Minibinder design against a DUF2147 domain-containing protein from Bacteroidota

Target sequence: MDGIKIVYYFTVLFKHSFFNLQNNYHMWKLVFSLSLLIFTSALSAQKSSPLGIWKTIDDETKEAKSYMELYEKNGKVYGKVTKLLLKPADTVCEKCKGDKANKPLVGMILIDGLVKAGEVWKGANILDPVTGNYYDCTIWLSETTENELKVKGKHWTGLSRTQTWYRVKS

Starting binder sequence: MEKNELRAFEVFGQGVYIYIDREKGKVTHVFYDEEGRLAKHEQPLEQYLSMVEGLSDEEKIELLEKDPEILALVERVIKQ

This is the structural model for those sequences.
Amino acid sequence: MDGIKIVYYFTVLFKHSFFNLQNNYHMWKLVFSLSLLIFTSALSAQKSSPLGIWKTIDDETKEAKSYMELYEKNGKVYGKVTKLLLKPADTVCEKCKGDKANKPLVGMILIDGLVKAGEVWKGANILDPVTGNYYDCTIWLSETTENELKVKGKHWTGLSRTQTWYRVKS
Amino acid sequence: MEKNELRAFEVFGQGVYIYIDREKGKVTHVFYDEEGRLAKHEQPLEQYLSMVEGLSDEEKIELLEKDPEILALVERVIKQ
């Protein structure tokens, strides 16, 4: 016999014995039903989304190195550096090419228009400003918590690396 | 014959070994994946040449052609 079922059975009996007035039986039904509505509403308000502010981690040192804002524009997800934690705020991208060459890292868009495909967002590149290289980008929320974002970069040789970014709470 | 070559790139701080088979027109990349397992990825030779031609000089190059131990490892992976 499942121990959880036994505990539930005794809990129900205890409540009925404690409130042995018939007039209170309907009041407990209403309270229980309202509690269920509150729980479902809270669950419905909890959104599984990659949007928001994320703390990025250096793979080798495990130190937090930046804040990235993920935001939606025209149905696509973009990623913008909002803060540097290990380098001066006016650090520029010396290795970047084209319009990003020697531009400030803060404010730079590194993830350029991911599209949702099932439980992942993909179909765009991520720029690594340290090397100036682009990688095929896929992101998804951790299976265990919405506060961890998995960020996978795939090199054209097929080699990939997955990082974990941590949600910054407001 | 000089139709087959072994090269290496550094990606994410680790080596990717590249076997170029000019007769078959194929390039095989051999590396350890995120789980530490030996993996391979194939592409057409023309696609490979296009990719390396567009790279900046900061991506390195260097090659261990004729290192028989590394070549033997790559050949075993390619046969599987």

All structures here are computer models, and every effect on binding is predicted from their interfaces rather than measured.

1. The first mutant of the binder is Val11→Tyr + His29→Ala. Val11, on the first strand, rests against the target's His155 and Leu159, while His29, on the third, touches the target's Trp156 and Thr157. The pair comes out behind in the prediction, and the starting design remains the incumbent. Tyr11 keeps the valine's partners and adds a hydrogen bond to the target's Tyr135, while Ala29 gives up Trp156, which the binder's Gln43 now contacts. A crowded tyrosine or an undersized alanine could explain the drop.

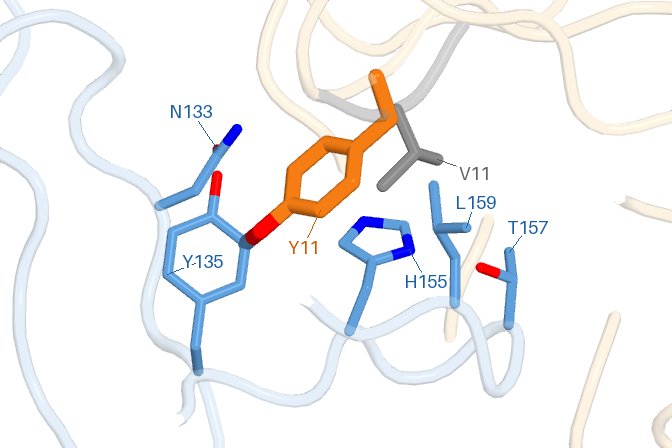
Val11→Tyr near the target's Tyr135, His155 and Leu159, with the old side chain gray, the new one orange and target residues blue. Only one of the repeated predictions is pictured each time, with dashes for its possible hydrogen bonds; the discussion ignores those that don't recur across predictions.

2. Phe31→Leu + Glu58→Leu changes a third-strand ring that lies over the target's Gly158 and Leu159, and a loop residue that only grazes the target's Lys95. The mutant ranks far worse and is dropped. It has no reliable modelled placement, so its contacts cannot be read. Glycine leaves the target's backbone exposed, and a flat ring may cover it better than leucine can, though either swap could contribute.

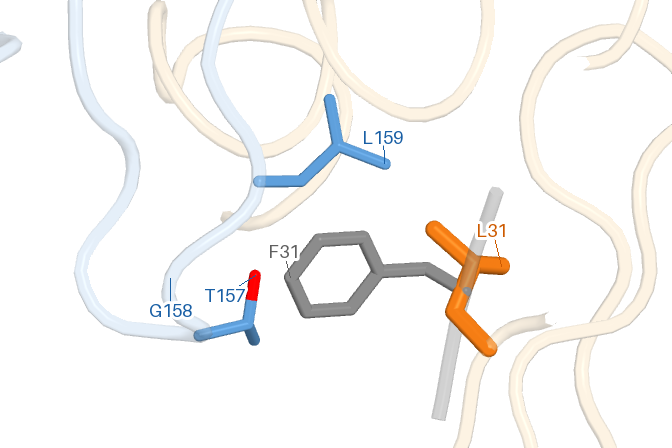
Phe31→Leu, overlaid on the incumbent's pose, beside the target's Thr157, Gly158 and Leu159.

3. Glu34→Arg replaces a binder loop residue that lies along the target's Ser160, Arg161 and Thr162, hydrogen bonding to Ser160 and to both the side chain and backbone of Thr162. The calculation strongly disfavors it, and the incumbent stays. No convincing complex emerges. Arginine probably cannot accept the hydrogen bonds that glutamate does, and it brings positive charge close to the target's Arg161.

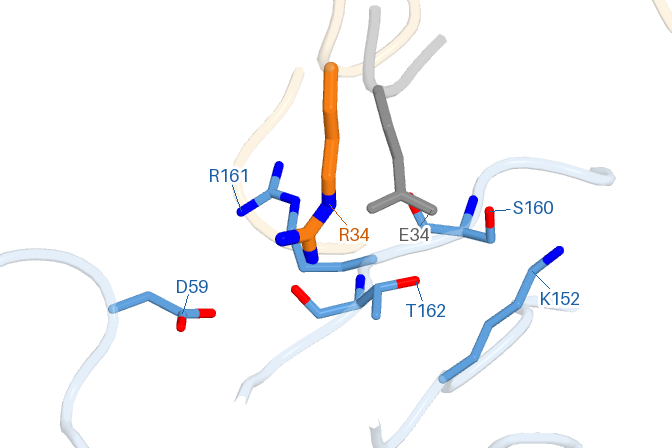
Glu34→Arg, overlaid on the incumbent's pose, with the target's Lys152, Ser160, Arg161 and Thr162.

4. In Val11→Asn + Glu59→Pro, the valine being replaced contacts the target's His155 and Leu159, and the loop glutamate hydrogen bonds to the target's Asn133. This mutant badly underperforms in silico and is set aside. Its position on the target is uncertain. Asparagine puts a polar group against a leucine, and proline removes a hydrogen-bonding side chain while constraining the loop, so either may be costly.

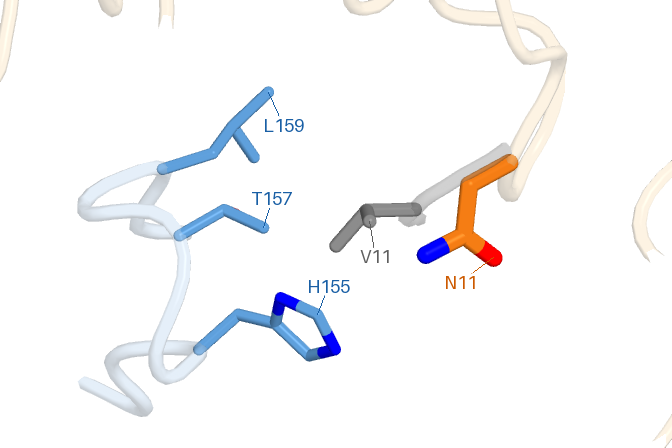
Val11→Asn, overlaid on the incumbent's pose, near the target's His155, Thr157 and Leu159.

5. Val52→Ile + Glu58→Leu alters a binder helix residue touching the target's Trp156, along with the glutamate at the edge of the target's Lys95. The prediction is essentially level, so neither swap is kept. Ile52 meets Trp156 as valine does, and Leu58 makes no lasting contact. Since Leu58 is tolerated here, Phe31→Leu becomes the likelier cause of the drop in mutant 2.

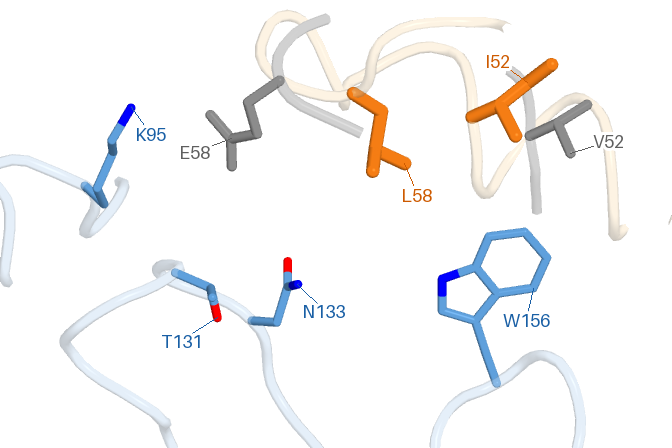
Val52→Ile + Glu58→Leu with the target's Lys95, Thr131, Asn133 and Trp156.

6. His29→Asn, on its own, replaces the binder ring that touches the target's Trp156 and Thr157. It ranks better and becomes the incumbent. Asn29 lets go of Trp156 but stays against Thr157 and hydrogen bonds to its backbone. Elsewhere, the backbone of the binder's Gly54 gains a hydrogen bond to the target's Lys97. A short amide seems well suited to reaching this loop's backbone, something the alanine of mutant 1 cannot do.

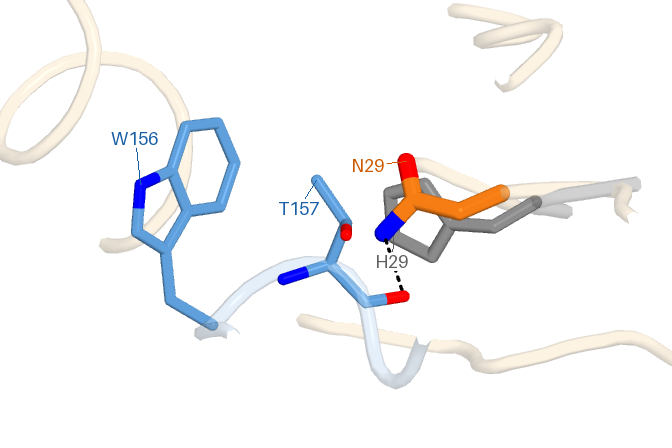
His29→Asn beside the target's Trp156 and Thr157.

7. Val11→Leu + Phe12→Gly changes neighboring binder residues. Val11 touches the target's His155 and Leu159, and the loop residue Phe12 spreads across the target's Tyr135, Leu159, Ser160 and Arg161. The mutant is far inferior by the score and goes no further. Leu11 keeps the valine's contacts and adds Tyr135, but Gly12 is left with only a backbone hydrogen bond to Arg161. Losing the broad aromatic surface is the likely cost, although neither swap is tested alone.

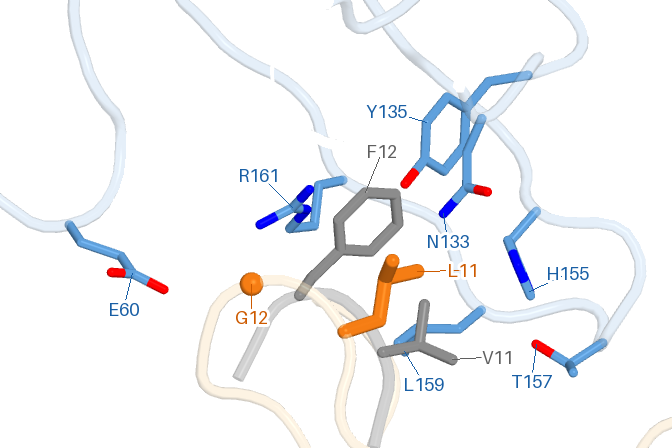
Val11→Leu + Phe12→Gly with the target's Tyr135, His155, Leu159 and Arg161.

8. Glu34→Gln trades acid for amide in the binder residue that lies along the target's Ser160, Arg161 and Thr162 and hydrogen bonds to Thr162. The calculation disfavors it, so glutamate stays. Gln34 keeps the bond to the backbone of Thr162 but loses the one to its side chain, along with the Ser160 contact. With the arginine result, this suggests that the site prefers a negatively charged hydrogen-bond acceptor.

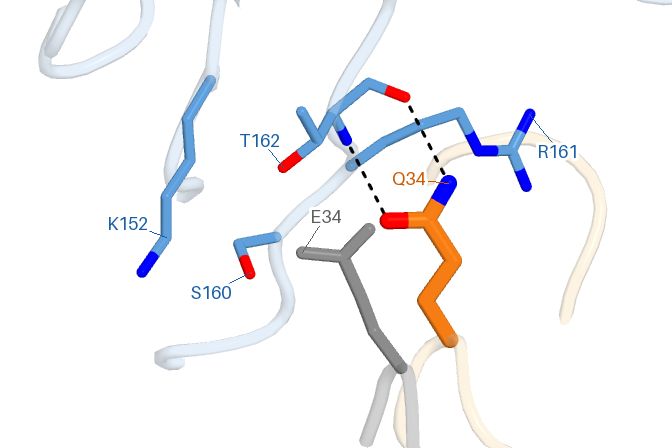
Glu34→Gln beside the target's Lys152, Ser160, Arg161 and Thr162.

9. Asn29→Gln + Gly54→Ser lengthens the amide bonded to the backbone of the target's Thr157 and replaces the helix glycine whose backbone bonds to the target's Lys97. The mutant comes out far behind in the prediction, leaving the incumbent in place. Gln29 preserves the asparagine's contacts, but Ser54 loses Lys97, and the binder's His41 loses its hydrogen bond and contact with Thr157. The longer amide may displace His41, or serine may disturb the helix.

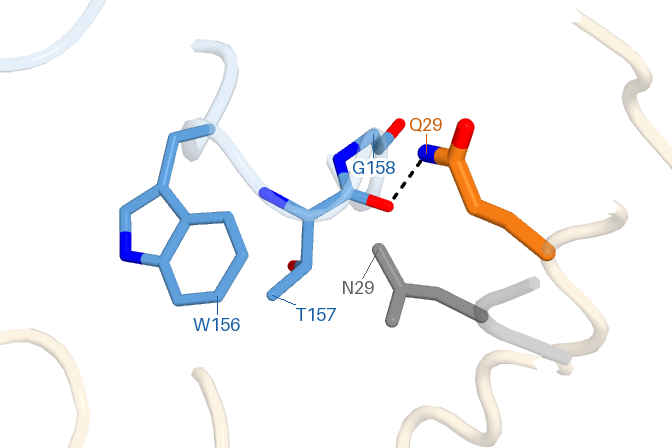
Asn29→Gln with the target's Trp156, Thr157 and Gly158.

10. Gln14→Glu adds a charge on the binder's second strand, where glutamine touches the target's Leu159 and hydrogen bonds to the target's Arg161. It underperforms in silico and is not kept. Glu14 forms a salt bridge with Arg161 but no longer contacts Leu159. The ion pair apparently fails to repay the lost packing, or the cost of holding a charge beside a hydrophobic patch.

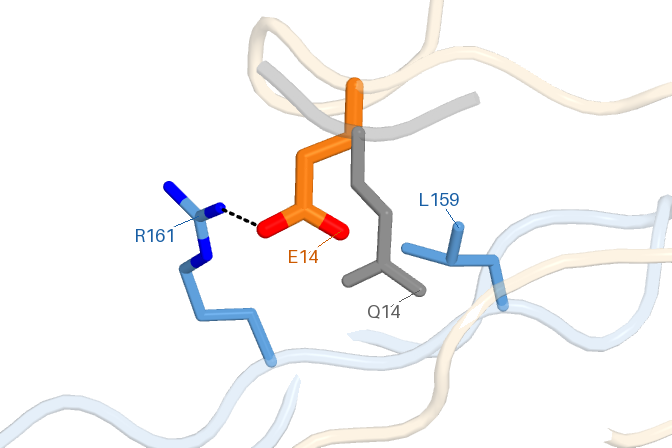
Gln14→Glu near the target's Leu159 and Arg161.

11. Asn29→Arg + Glu34→Gln changes the binder side chains that hydrogen bond to the target's Thr157 and Thr162, respectively. The combination ranks far worse and is discarded. The model finds no dependable arrangement for it. Gln34 alone is already unfavorable, and the larger drop here suggests that arginine is also too bulky for position 29.

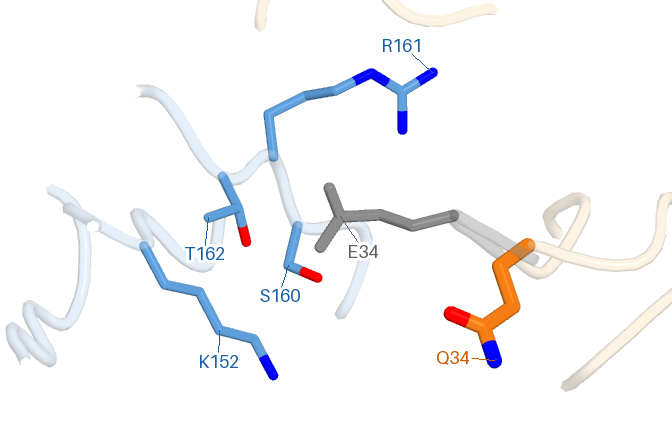
Glu34→Gln, overlaid on the incumbent's pose, with the target's Ser160, Arg161 and Thr162.

12. Phe9→Ile + Arg22→Tyr replaces a first-strand ring touching the target's His155 and a loop residue with no persistent target contact. The mutant is superior by the score and takes over as incumbent. Ile9 only brushes the target's His155, Trp156 and Thr157, and Tyr22 makes no regular contact. The binder's Ser56 and Glu59 gain hydrogen bonds to the target's Asn133 and His155, respectively, while the Gly54 bond to the target's Lys97 disappears. A smaller residue at position 9 may let that binder loop settle differently, but neither swap can be credited alone.

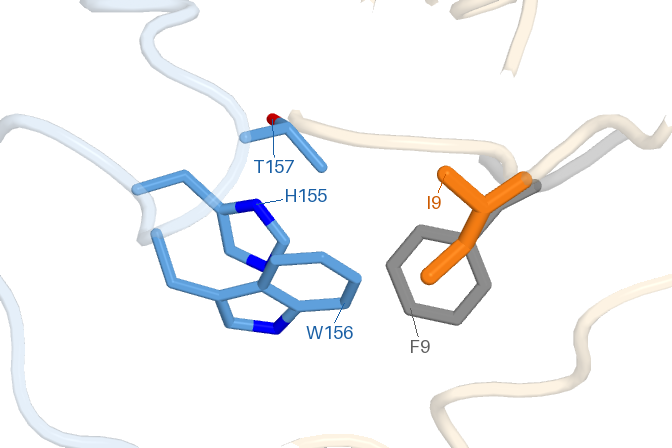
Phe9→Ile beside the target's His155, Trp156 and Thr157.

13. Phe31→Ile is a single swap of the binder ring covering the target's Gly158 and Leu159. It is heavily disfavored by the calculation, and phenylalanine is retained. As with leucine in mutant 2, no trustworthy binding geometry appears. Hydrophobicity alone seems insufficient here, and the ring's size and flat face probably matter.

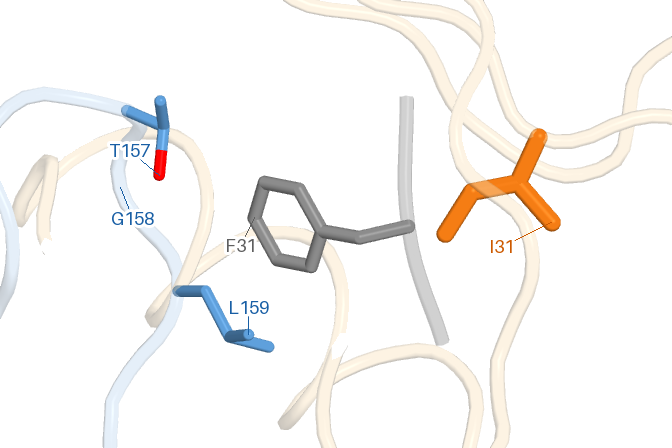
Phe31→Ile, overlaid on the incumbent's pose, near the target's Thr157, Gly158 and Leu159.

14. Gln43→Met alters a residue on the binder's fourth strand that just reaches the target's Trp156. The two designs rank about equally, and the incumbent holds. Met43 sits more fully against the tryptophan, as suits a flexible nonpolar side chain, but the added contact brings no clear predicted benefit.

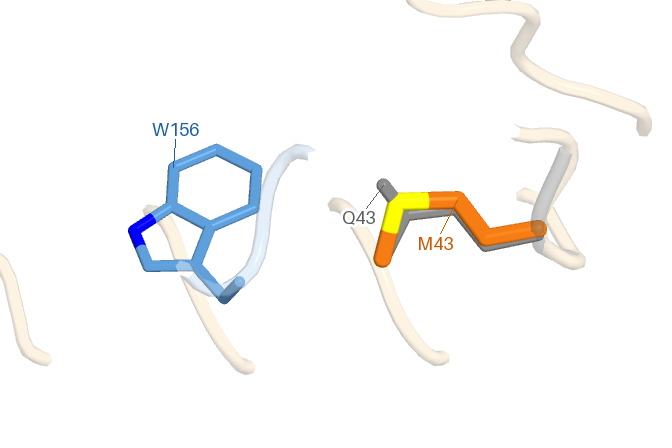
Gln43→Met beside the target's Trp156, with the earlier binder overlaid on the new pose.

15. Ala8→Gly removes a methyl group from the binder's first strand, at a position with no sustained target contact. The prediction hardly moves, so alanine stays. Gly8 makes no lasting contact either, though the binder shifts on the target and its Glu58 comes to rest against the target's Lys95. That rearrangement appears to be roughly neutral.

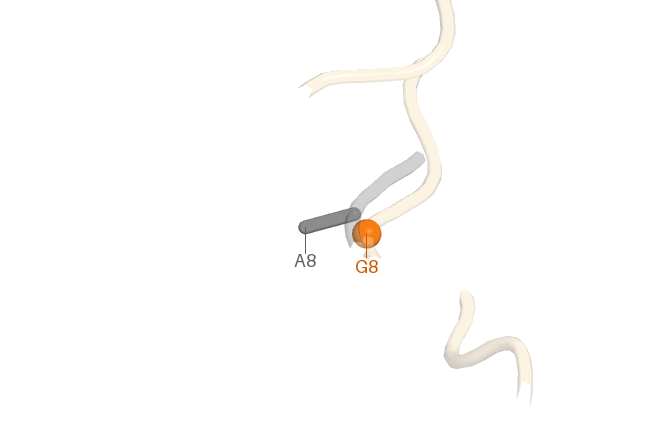
Close-up of Ala8→Gly, with no target residue near enough to be drawn.

16. Gly15→Ile + Met51→Asn changes a second-strand glycine that does not engage the target and a helix methionine lying against the target's Trp156. The mutant outperforms the incumbent in silico and replaces it. Ile15 has no regular target contact, Asn51 still meets Trp156, and the binder's Asp57 gains a salt bridge with the target's Lys97. Isoleucine suits strands better than glycine and may steady the fold, but the contacts do not show which swap is responsible.

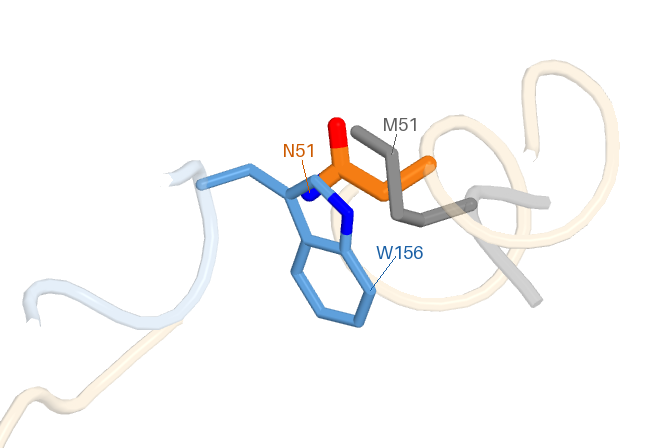
Met51→Asn beside the target's Trp156.

Mutant 16 is the best design overall, carrying Phe9→Ile + Gly15→Ile + Arg22→Tyr + His29→Asn + Met51→Asn. It ranks far better than the starting binder, and its interface is predicted with confidence.

Final binder sequence: MEKNELRAIEVFGQIVYIYIDYEKGKVTNVFYDEEGRLAKHEQPLEQYLSNVEGLSDEEKIELLEKDPEILALVERVIKQ

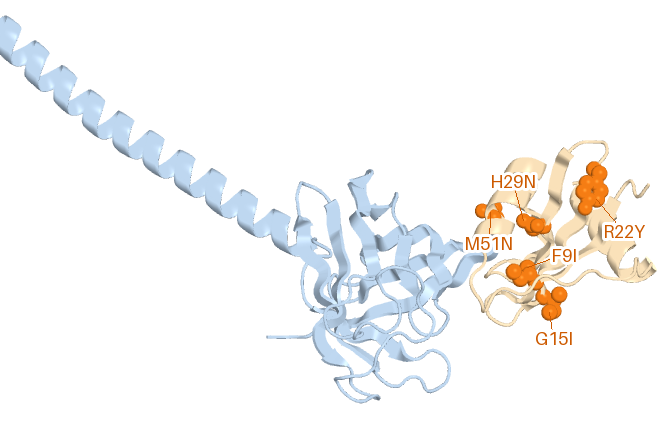
The whole final complex, with the target pale blue, the binder pale orange and the side chains that differ from the start as orange spheres.

The predictions favor a binder that covers the target's stretch from His155 to Thr162. The target's Leu159 is surrounded by the binder's Val11, Phe12, Gln14, Val16 and Phe31. The evidence supports an aromatic ring at binder position 31, probably another at 12, and neutral glutamine over glutamate at 14. Valine is the safest choice at 11, though its replacements all come with other swaps. On the polar side, the calculation prefers a short amide at 29 for the backbone of the target's Thr157, and glutamate at 34 for the target's Ser160 and Thr162.

In the final model, the binder's Tyr48, Asn51, Leu55 and Ile61 gather around the target's Trp156, while the polar loop from Ser56 to Glu59 reaches the target's Lys95, Lys97, Asn133 and His155. Extra nonpolar bulk near that tryptophan shows no clear predicted gain. The predictions argue against aliphatic replacements at binder position 31, a neutral or positive residue at 34, probably long side chains at 29, and trading the Leu159 contact at 14 for a salt bridge.